Engineer: The target is the plasmid pRiA4b ORF-3-like protein from Owenweeksia hongkongensis.

Target sequence: MTEVFTIRAILDADEDVIRDIAIHGNANLYDLHKILVQAFDLEPGEMSSFFKSNDDWEQGEEISMMAFDAESGKNQLEAHSIEESFVKEEEKMLFVYDYMNLWTFYLEATAIKIIDETSFESQVLGKIGERPNTPPEKEMKADTGDDDLFSEWDHDNEDSDDYQGDDWY

Starting minibinder: PQREITYREFLRRFLQALRGRSREERKRIAKRFIERARGNPLFTAVMRAFYEYLNSDDGDEFLERLLARQ

Structure prediction before any mutation:
Amino acid sequence: MTEVFTIRAILDADEDVIRDIAIHGNANLYDLHKILVQAFDLEPGEMSSFFKSNDDWEQGEEISMMAFDAESGKNQLEAHSIEESFVKEEEKMLFVYDYMNLWTFYLEATAIKIIDETSFESQVLGKIGERPNTPPEKEMKADTGDDDLFSEWDHDNEDSDDYQGDDWY
Amino acid sequence: PQREITYREFLRRFLQALRGRSREERKRIAKRFIERARGNPLFTAVMRAFYEYLNSDDGDEFLERLLARQ
């Protein structure tokens, strides 16, 4: 017997875009990455990260595809199973796909069931809404004016020997 | 004082700052951008990932792919 998790994925967008996904507990986060890409019609082949989260959807510990494990030859997503990541019902994670577009998803384990393992395949159980063409804008604060970040580099600022963090503090 | 900037504009400025630079210059630029993003955990994670990839043997190809998507 094996555990099957129902994971509800909600796209961070102005409209409701939701997918419910059934996946084996012994699958890994890269398996979930692939299903999410398919379920939301995302362009395949991009990098992603999962983040541990909480009831306030705060961003916690990162598990990133770019954090390559040279000893195993696997990306970090393959090292984390579904059952280890979604320890209990209502366990939450964030999923960020395509660092150029920063598609962001709220993930929650809504159910955990025990089934016969013989015929089950991971699948999309339900869909609400369609993904918009572009993600909503995300904002940050910067300490300097609009052009300060680039003015020195536009002029190839070589007047400082090693323009390190001294001036950044 | 602090100002708001969109992720897309911040990333555009980052990628433009890397154009035509040596690997050593790109490393210094990425470090500076990471510092400017540290008040936002998501942007910090993204910038750290870019920095790590830019230091890899595939760094130039990675940058070319990112720039081609502009």

Analyst: All structures and binding effects discussed here are predicted by computation rather than measured in a laboratory.

Engineer: What's Leu15Met/Phe33Tyr likely to do to binding?

Analyst: Likely nothing, so the starting design remains the reference. In the binder's first helix, Met15 meets the target's Met100 just as leucine did. In its second, Phe33 lay against the target's Phe150 and Trp153, while tyrosine only grazes Phe150, at no apparent cost.

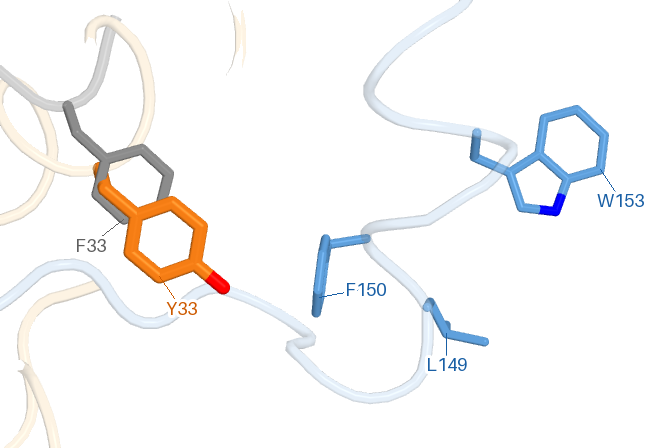
Phe33Tyr beside the target's Leu149, Phe150 and Trp153, with the old side chain gray, the new one orange and target residues blue. Only one of the repeated predictions is pictured each time, with dashes for its possible hydrogen bonds; the discussion ignores those that don't recur across predictions.

Engineer: Could Arg13Leu/Arg36Ala boost binding?

Analyst: Yes, it likely does, and this becomes the reference. Position 13, in the first helix, trades the target's Phe150 for Trp153. Position 36, in the second, trades the target's Leu149 for Phe150 and gains a backbone hydrogen bond with Asp143 as the binder repositions. Shedding long, charged side chains may suit this hydrophobic patch, though neither edit is tested alone.

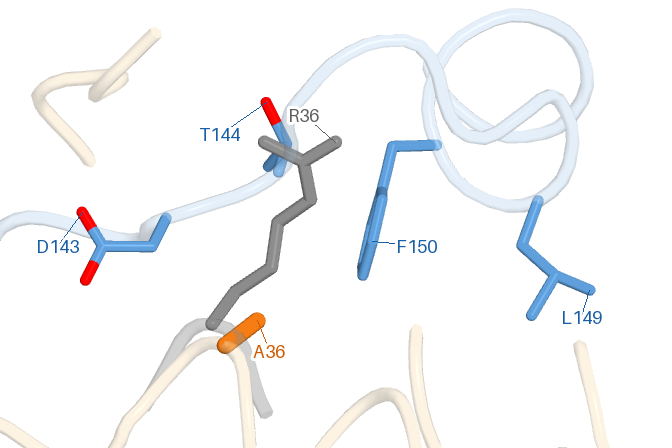
Arg36Ala with the target's Asp143, Thr144, Leu149 and Phe150.

Engineer: Does Gln2His/Leu42Val improve predicted binding?

Analyst: No, it makes the prediction worse. On the binder's strand, His2 still touches the target's Lys141 and Asp143 but lacks glutamine's hydrogen bond to Asp143. In the third helix, Leu42 reached the target's Phe51 and Val96, whereas the shorter valine meets only Gln59. Either loss could be responsible.

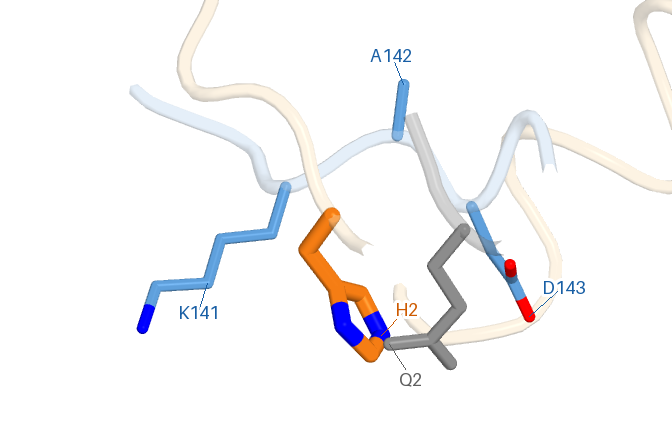
Gln2His with the target's Lys141, Ala142 and Asp143.

Engineer: Would one expect Glu4Thr/Ile5Val/Gln16Arg to bind less well than the reference?

Analyst: No, comparable binding is expected, and the reference stays. Along the strand, position 4 switches from the target's Lys141 to Glu139, while Val5 keeps the backbone pairing with Met140 and adds Trp153. In the first helix, Arg16 forms a salt bridge with the target's Glu152 where glutamine had no lasting contact. The additions bring no net benefit.

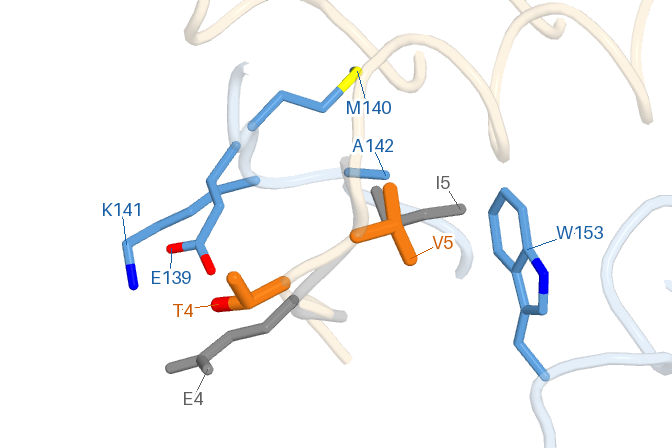
Ile5Val and Glu4Thr with the target's Glu139 through Ala142 and Trp153.

Engineer: Is Arg3Lys/Thr6Val/Phe33Asn predicted to bind more or less tightly than the reference?

Analyst: Much less tightly, by prediction. The variant has no reliable modelled placement, so only the old contacts can be described. On the strand, Arg3 hydrogen-bonded to the backbone of the target's Ala142 and Phe150, and Thr6 merely skimmed the target. Phe33 rested against the target's Leu149 and Phe150, so a small polar replacement is one plausible cause.

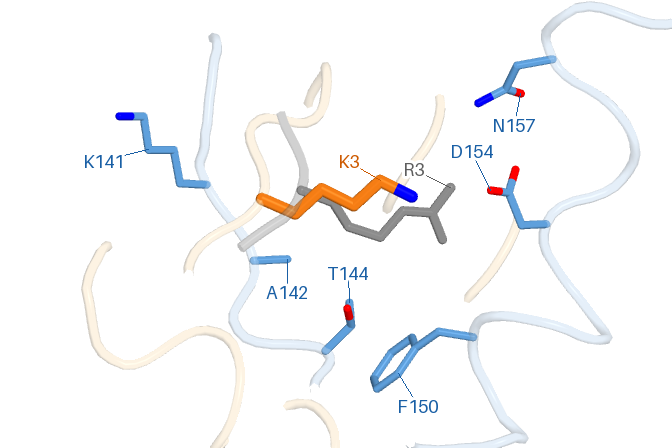
Arg3Lys, with the variant laid onto the earlier design's pose, near the target's Ala142, Thr144, Phe150 and Asp154.

Engineer: What's the predicted outcome of Pro1Ser/Ala17Gln/Asn40Asp?

Analyst: An improvement, giving a new reference. At the binder's tip, Ser1 extends the backbone bonding from the target's Thr144 to Gly145, perhaps because serine is less constrained than proline. Gln17, in the first helix, reaches the target's Leu149, which alanine did not. In a loop, Asp40 stays against the target's Met140 but loses asparagine's hydrogen bond to Lys141. The credit can't be divided.

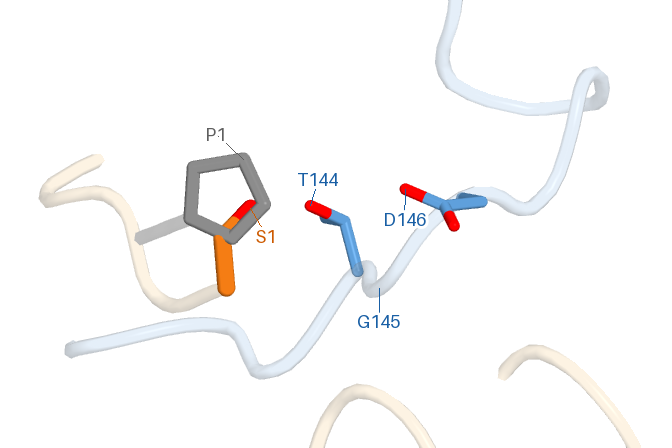
Pro1Ser with the target's Thr144, Gly145 and Asp146.

Engineer: What's Ala36Gln/Asp40Asn/Phe43His likely to do to binding?

Analyst: Likely diminish it greatly. Gln36 keeps the backbone bond with the target's Asp143 and adds a hydrogen bond to Asp147, but leaves Phe150. Both Asn40 and the third helix's His43 lose the target's Met140, although histidine retains Lys138 and picks up Leu102. The new polar contact probably cannot replace the lost hydrophobic ones.

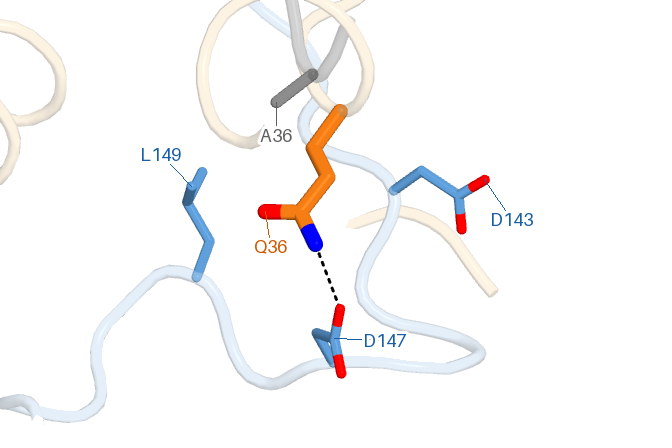
Ala36Gln, with the old binder laid onto the new pose, near the target's Asp143, Asp147 and Leu149.

Engineer: Could Glu4Thr/Tyr53Met strengthen binding?

Analyst: Yes, it likely does, and both edits carry forward. In this reference, Glu4 touches the target's Lys141 but sits near the similarly negative Glu139. Threonine, which suits strands, contacts Glu139 without that repulsion. In the third helix, Met53 keeps tyrosine's contact with the target's Met66. Charge relief may help, but Glu4Thr also appeared in a neutral variant, so its share is uncertain.

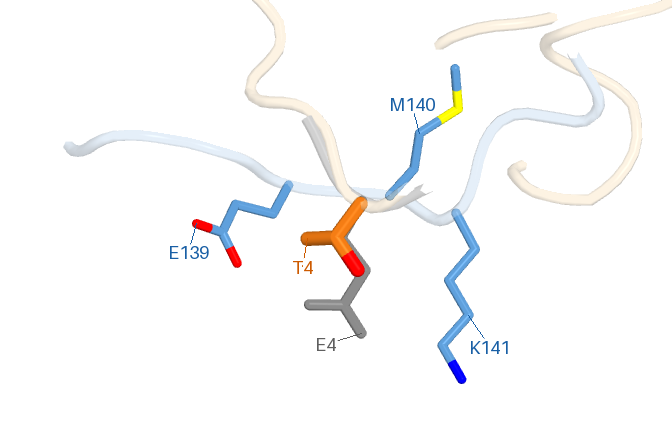
Glu4Thr with the target's Glu139, Met140 and Lys141.

Engineer: Does Gln17Lys/Phe33Ala/Leu42Asn improve predicted binding?

Analyst: No, it makes the prediction far worse. Lys17 gives up the target's Leu149, and Ala33 gives up both Leu149 and Phe150. Leu42 nestled among the target's Phe51, Val96, Leu102 and Lys138, but asparagine touches only Gln59. Stripping hydrophobic contact from separate patches together probably explains the size of the drop.

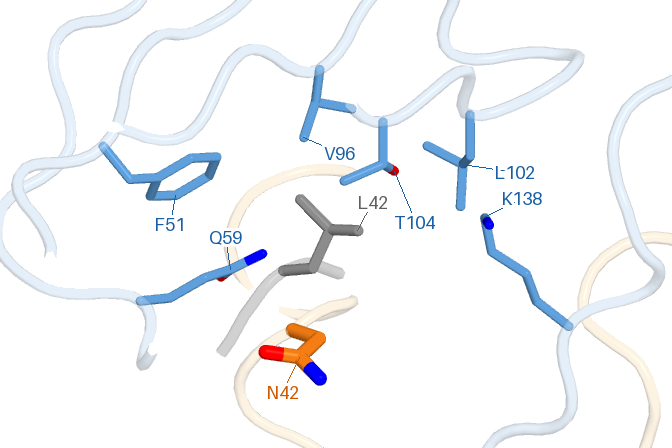
Leu42Asn with the target's Phe51, Gln59, Val96, Leu102 and Lys138.

Engineer: Would one expect Arg3Met/Ile5Val to bind less well than the reference?

Analyst: No, similar binding is predicted, so the reference holds. Met3 loses arginine's salt bridge to the target's Asp154 but still lies against Trp153. Val5 also keeps Trp153, while losing side-chain contact with Met140. Both retain their backbone bonds, to the target's Ala142 and Met140 respectively, suggesting that strand pairing matters more than this salt bridge.

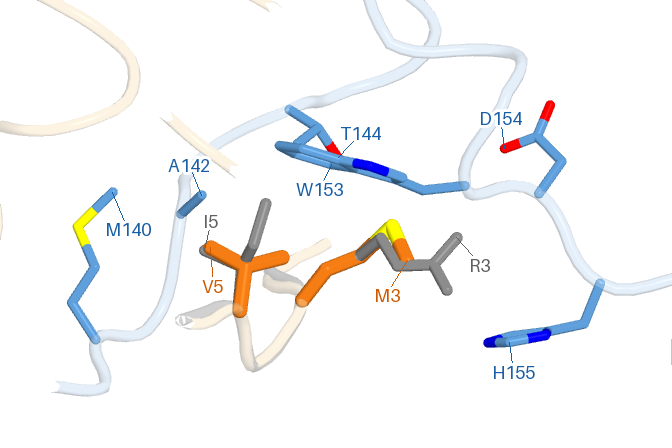
Arg3Met and Ile5Val with the target's Met140, Ala142, Trp153 and Asp154.

Engineer: Should Gln16Arg/Glu52Leu bind more or less tightly than the reference?

Analyst: About equally, by prediction, so neither edit is kept. Gln16 here hydrogen-bonds to the target's Glu152, and arginine bonds to that residue's backbone instead. In the third helix, Leu52 only brushes the target's Met66, where glutamate had no lasting contact. Both positions look peripheral.

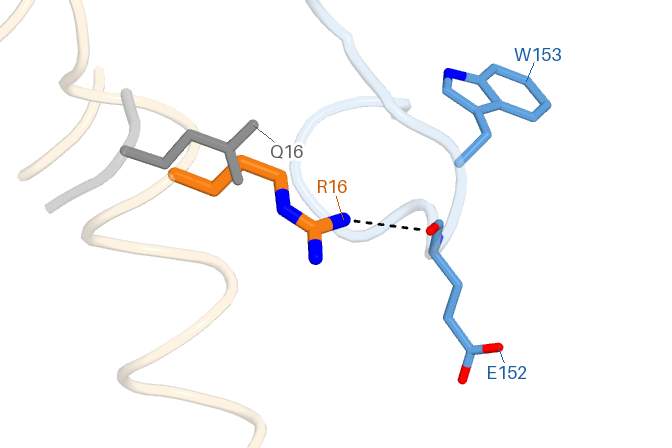
Gln16Arg with the target's Glu152 and Trp153.

Engineer: What's the computed effect of Arg3Tyr/Phe10Asn/Arg32Gln on binding?

Analyst: A reduction. Tyr3 keeps its backbone pairing but loses the target's Trp153 and Asp154. In the first helix, Asn10 retains the target's Met140 but not phenylalanine's contact with Trp153. In the second, Arg32 had a salt bridge to the target's Asp147 and lay along Leu149, whereas glutamine just skims Phe150. The binder seems to loosen its hold on this whole stretch.

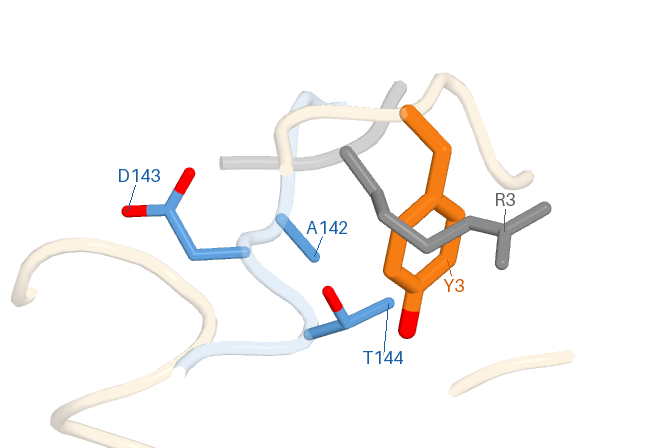
Arg3Tyr, with the old binder laid onto the new pose, near the target's Ala142, Asp143 and Thr144.

Engineer: What's Arg32Leu/Ala37Tyr/Pro41Thr likely to do to binding?

Analyst: Likely weaken it sharply. Leu32 exchanges the target's Asp147 and Leu149 for Trp153. Nearby in the second helix, Tyr37 keeps alanine's contact with the target's Met140 and extends to Ala142. Thr41, in the third helix, still touches the target's Gln59 but loses the backbone hydrogen bond. The binder moves and its Ser1 unpairs from the target's Thr144, possibly because tyrosine needs too much room.

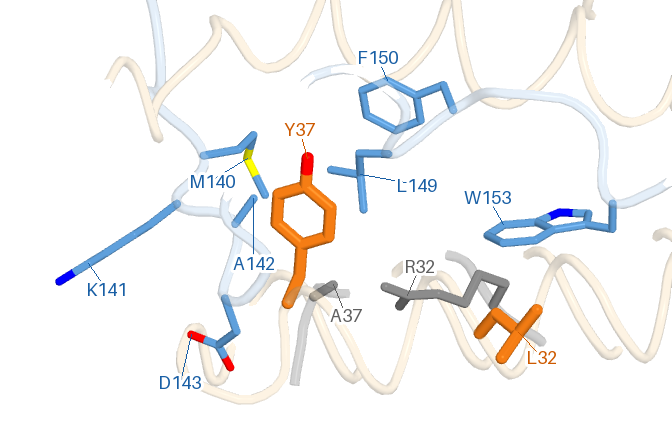
Arg32Leu and Ala37Tyr with the target's Met140, Ala142, Leu149, Phe150 and Trp153.

Engineer: Could Arg32Pro/Phe62Trp boost binding?

Analyst: No, it likely reduces it. Pro32 touches the target's Leu149 and Trp153 but cannot form the salt bridge to Asp147, and proline may also strain the helix. In the fourth helix, Trp62 reaches the target's Met47, where phenylalanine had no persistent partner. Every variant replacing Arg32 has lost that bridge and fared worse, though always alongside other edits.

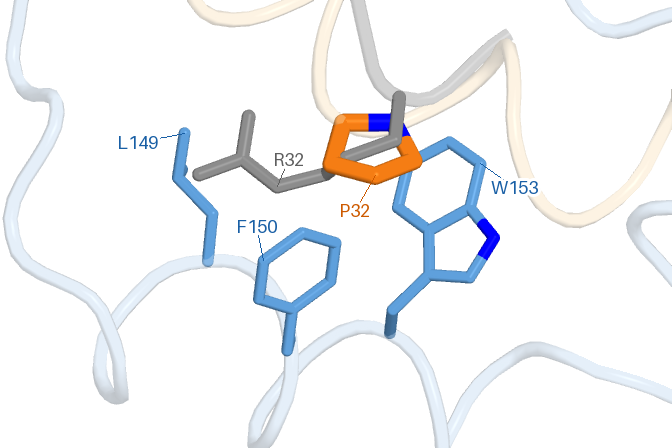
Arg32Pro, with the old binder laid onto the new pose, near the target's Leu149, Phe150 and Trp153.

Engineer: Does Ser1Leu/Glu35Thr improve predicted binding?

Analyst: No, it's roughly neutral, and the reference is unchanged. Leu1 preserves serine's bonds with the target's Thr144 and Gly145, which use the backbone and so need no serine side chain. In the second helix, Thr35 is as marginal a neighbor of the target's Asp143 as glutamate was.

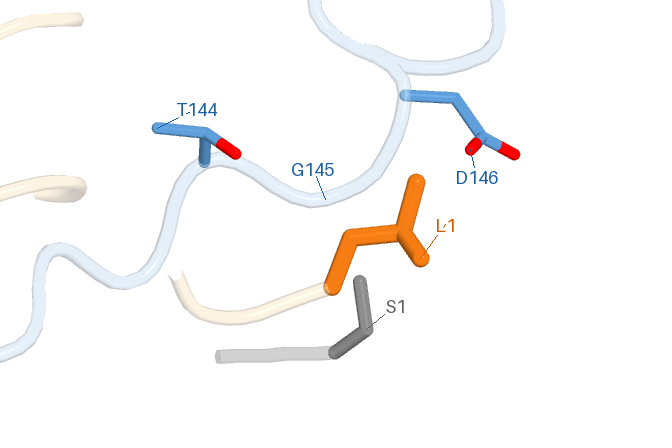
Ser1Leu with the target's Thr144, Gly145 and Asp146.

Engineer: Would one expect Ala37Trp/Val46Leu/Ala49Trp to bind less well than the reference?

Analyst: Yes, much weaker binding is predicted. Trp37 leaves the target's Met140 for Lys141, Ala142 and Phe150. In the third helix, Leu46 keeps valine's partners, the target's Tyr99 and Leu102, while Trp49 spreads beyond Tyr99 to Met47 and Met66. Despite these additions, the binder is displaced and its strand loses contacts. As with tyrosine, a large ring at position 37 may crowd the interface.

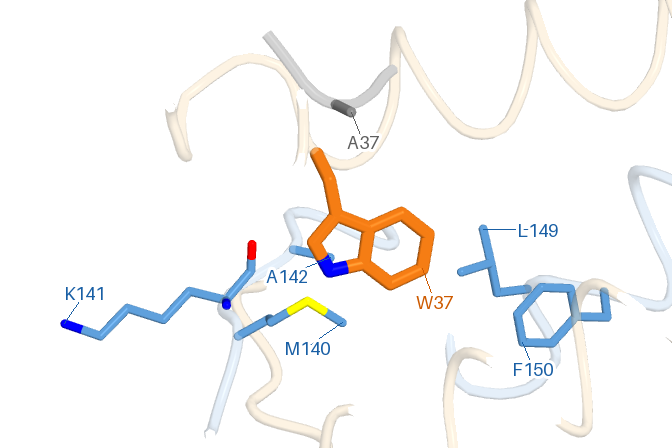
Ala37Trp with the target's Met140, Lys141, Ala142 and Phe150.

Engineer: Is Gln2Leu/Gly39His predicted to bind more or less tightly than the reference?

Analyst: Just about as tightly, as modelled, so the reference stands. Leu2 keeps glutamine's contact with the target's Lys141 and adds Asp143. In the loop after the second helix, His39 lightly touches those same residues, which glycine did not engage. These contacts seem too superficial to matter.

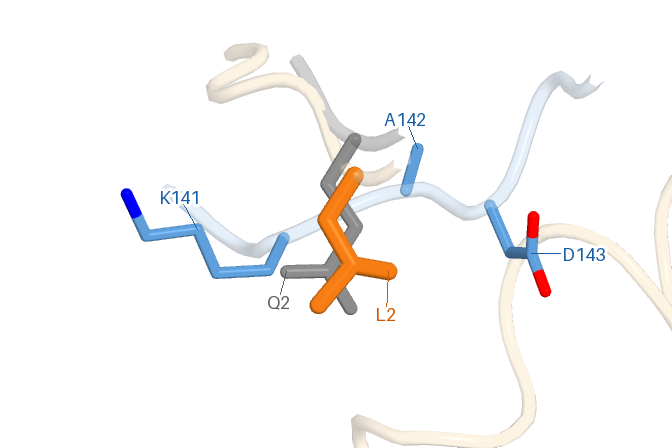
Gln2Leu with the target's Lys141, Ala142 and Asp143.

Engineer: What's the predicted outcome of Leu13Asn/Phe33Met?

Analyst: A drop in predicted binding. Leu13 sat against the target's Phe150 and Trp153, whereas asparagine scarcely reaches Trp153. Met33 finds Trp153 but abandons phenylalanine's partners, the target's Leu149 and Phe150. Both edits withdraw from Phe150, suggesting that this ring benefits from hydrophobic cover.

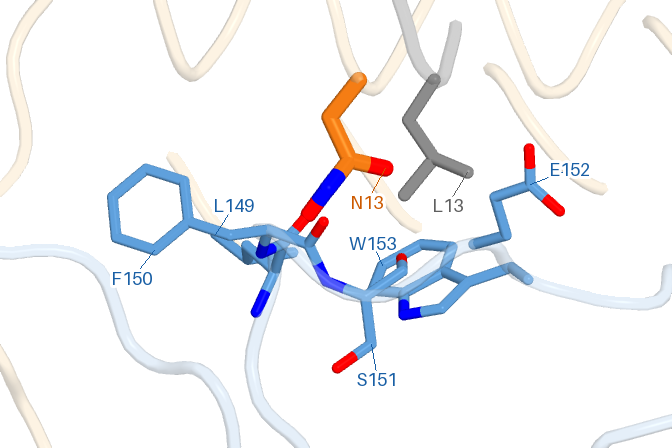
Leu13Asn with the target's Leu149, Phe150 and Trp153.

Engineer: What's Gly39His/Phe43Met/Ala49Gln likely to do to binding?

Analyst: Likely enhance it, making this the reference. His39 now hydrogen-bonds to the target's Asp143. Met43 loses the target's Lys138 but, unlike histidine earlier, keeps Met140. Gln49 retains alanine's contact with the target's Tyr99 and adds hydrogen bonds to Glu62 and Ser64. Those polar partners suit glutamine, though its contribution isn't isolated, and Gly39His was previously part of a neutral variant.

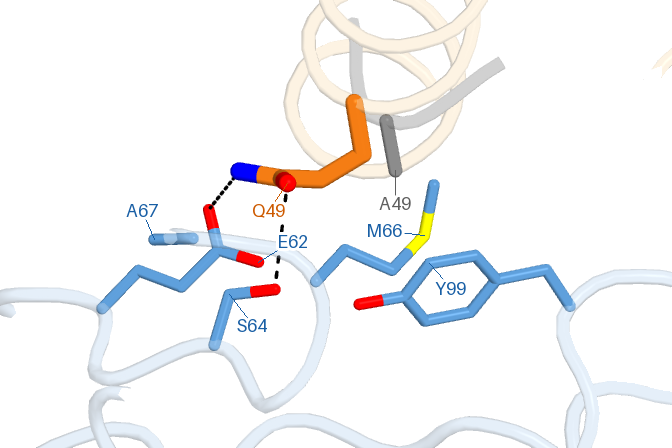
Ala49Gln with the target's Glu62, Ser64, Met66 and Tyr99.

Engineer: Which design is best overall?

Analyst: That last variant, with a confidently modelled interface and far better predicted binding than the start. It carries Pro1Ser/Glu4Thr/Arg13Leu/Ala17Gln/Arg36Ala/Gly39His/Asn40Asp/Phe43Met/Ala49Gln/Tyr53Met.

Final sequence: SQRTITYREFLRLFLQQLRGRSREERKRIAKRFIEAARHDPLMTAVMRQFYEMLNSDDGDEFLERLLARQ

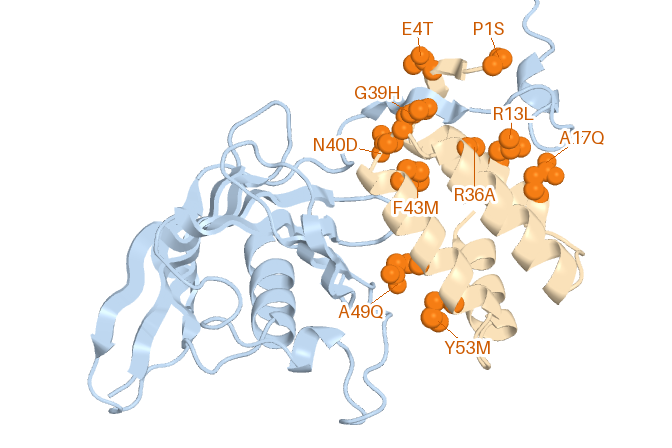
The whole final complex, with the target pale blue, the binder pale orange and side chains that differ from the start as orange spheres.

Engineer: So what does this target want from a binder?

Analyst: The predictions favor backbone pairing of binder positions 1, 3, 5 and 7 along the target's Lys138 to Gly145. Several side chains there can vary, and uncharged threonine at 4 avoids repelling the target's Glu139.

They also favor hydrophobic cover: leucine at binder position 13 and an aromatic ring at 33 for the target's Phe150 and Trp153 patch, phenylalanine at 10 and methionine or phenylalanine at 43 for its Met140, and leucine at 42 for its Phe51 and Val96. Around these, the preferred designs have Arg32 facing the target's Asp147, Gln49 facing its Glu62 and Ser64, and small alanines at 36 and 37.

The predictions argue against small or polar replacements at those hydrophobic positions, large rings at 37 and removal of Arg32. Since the edits all came in groups, these preferences remain inferences, best supported where several variants agree.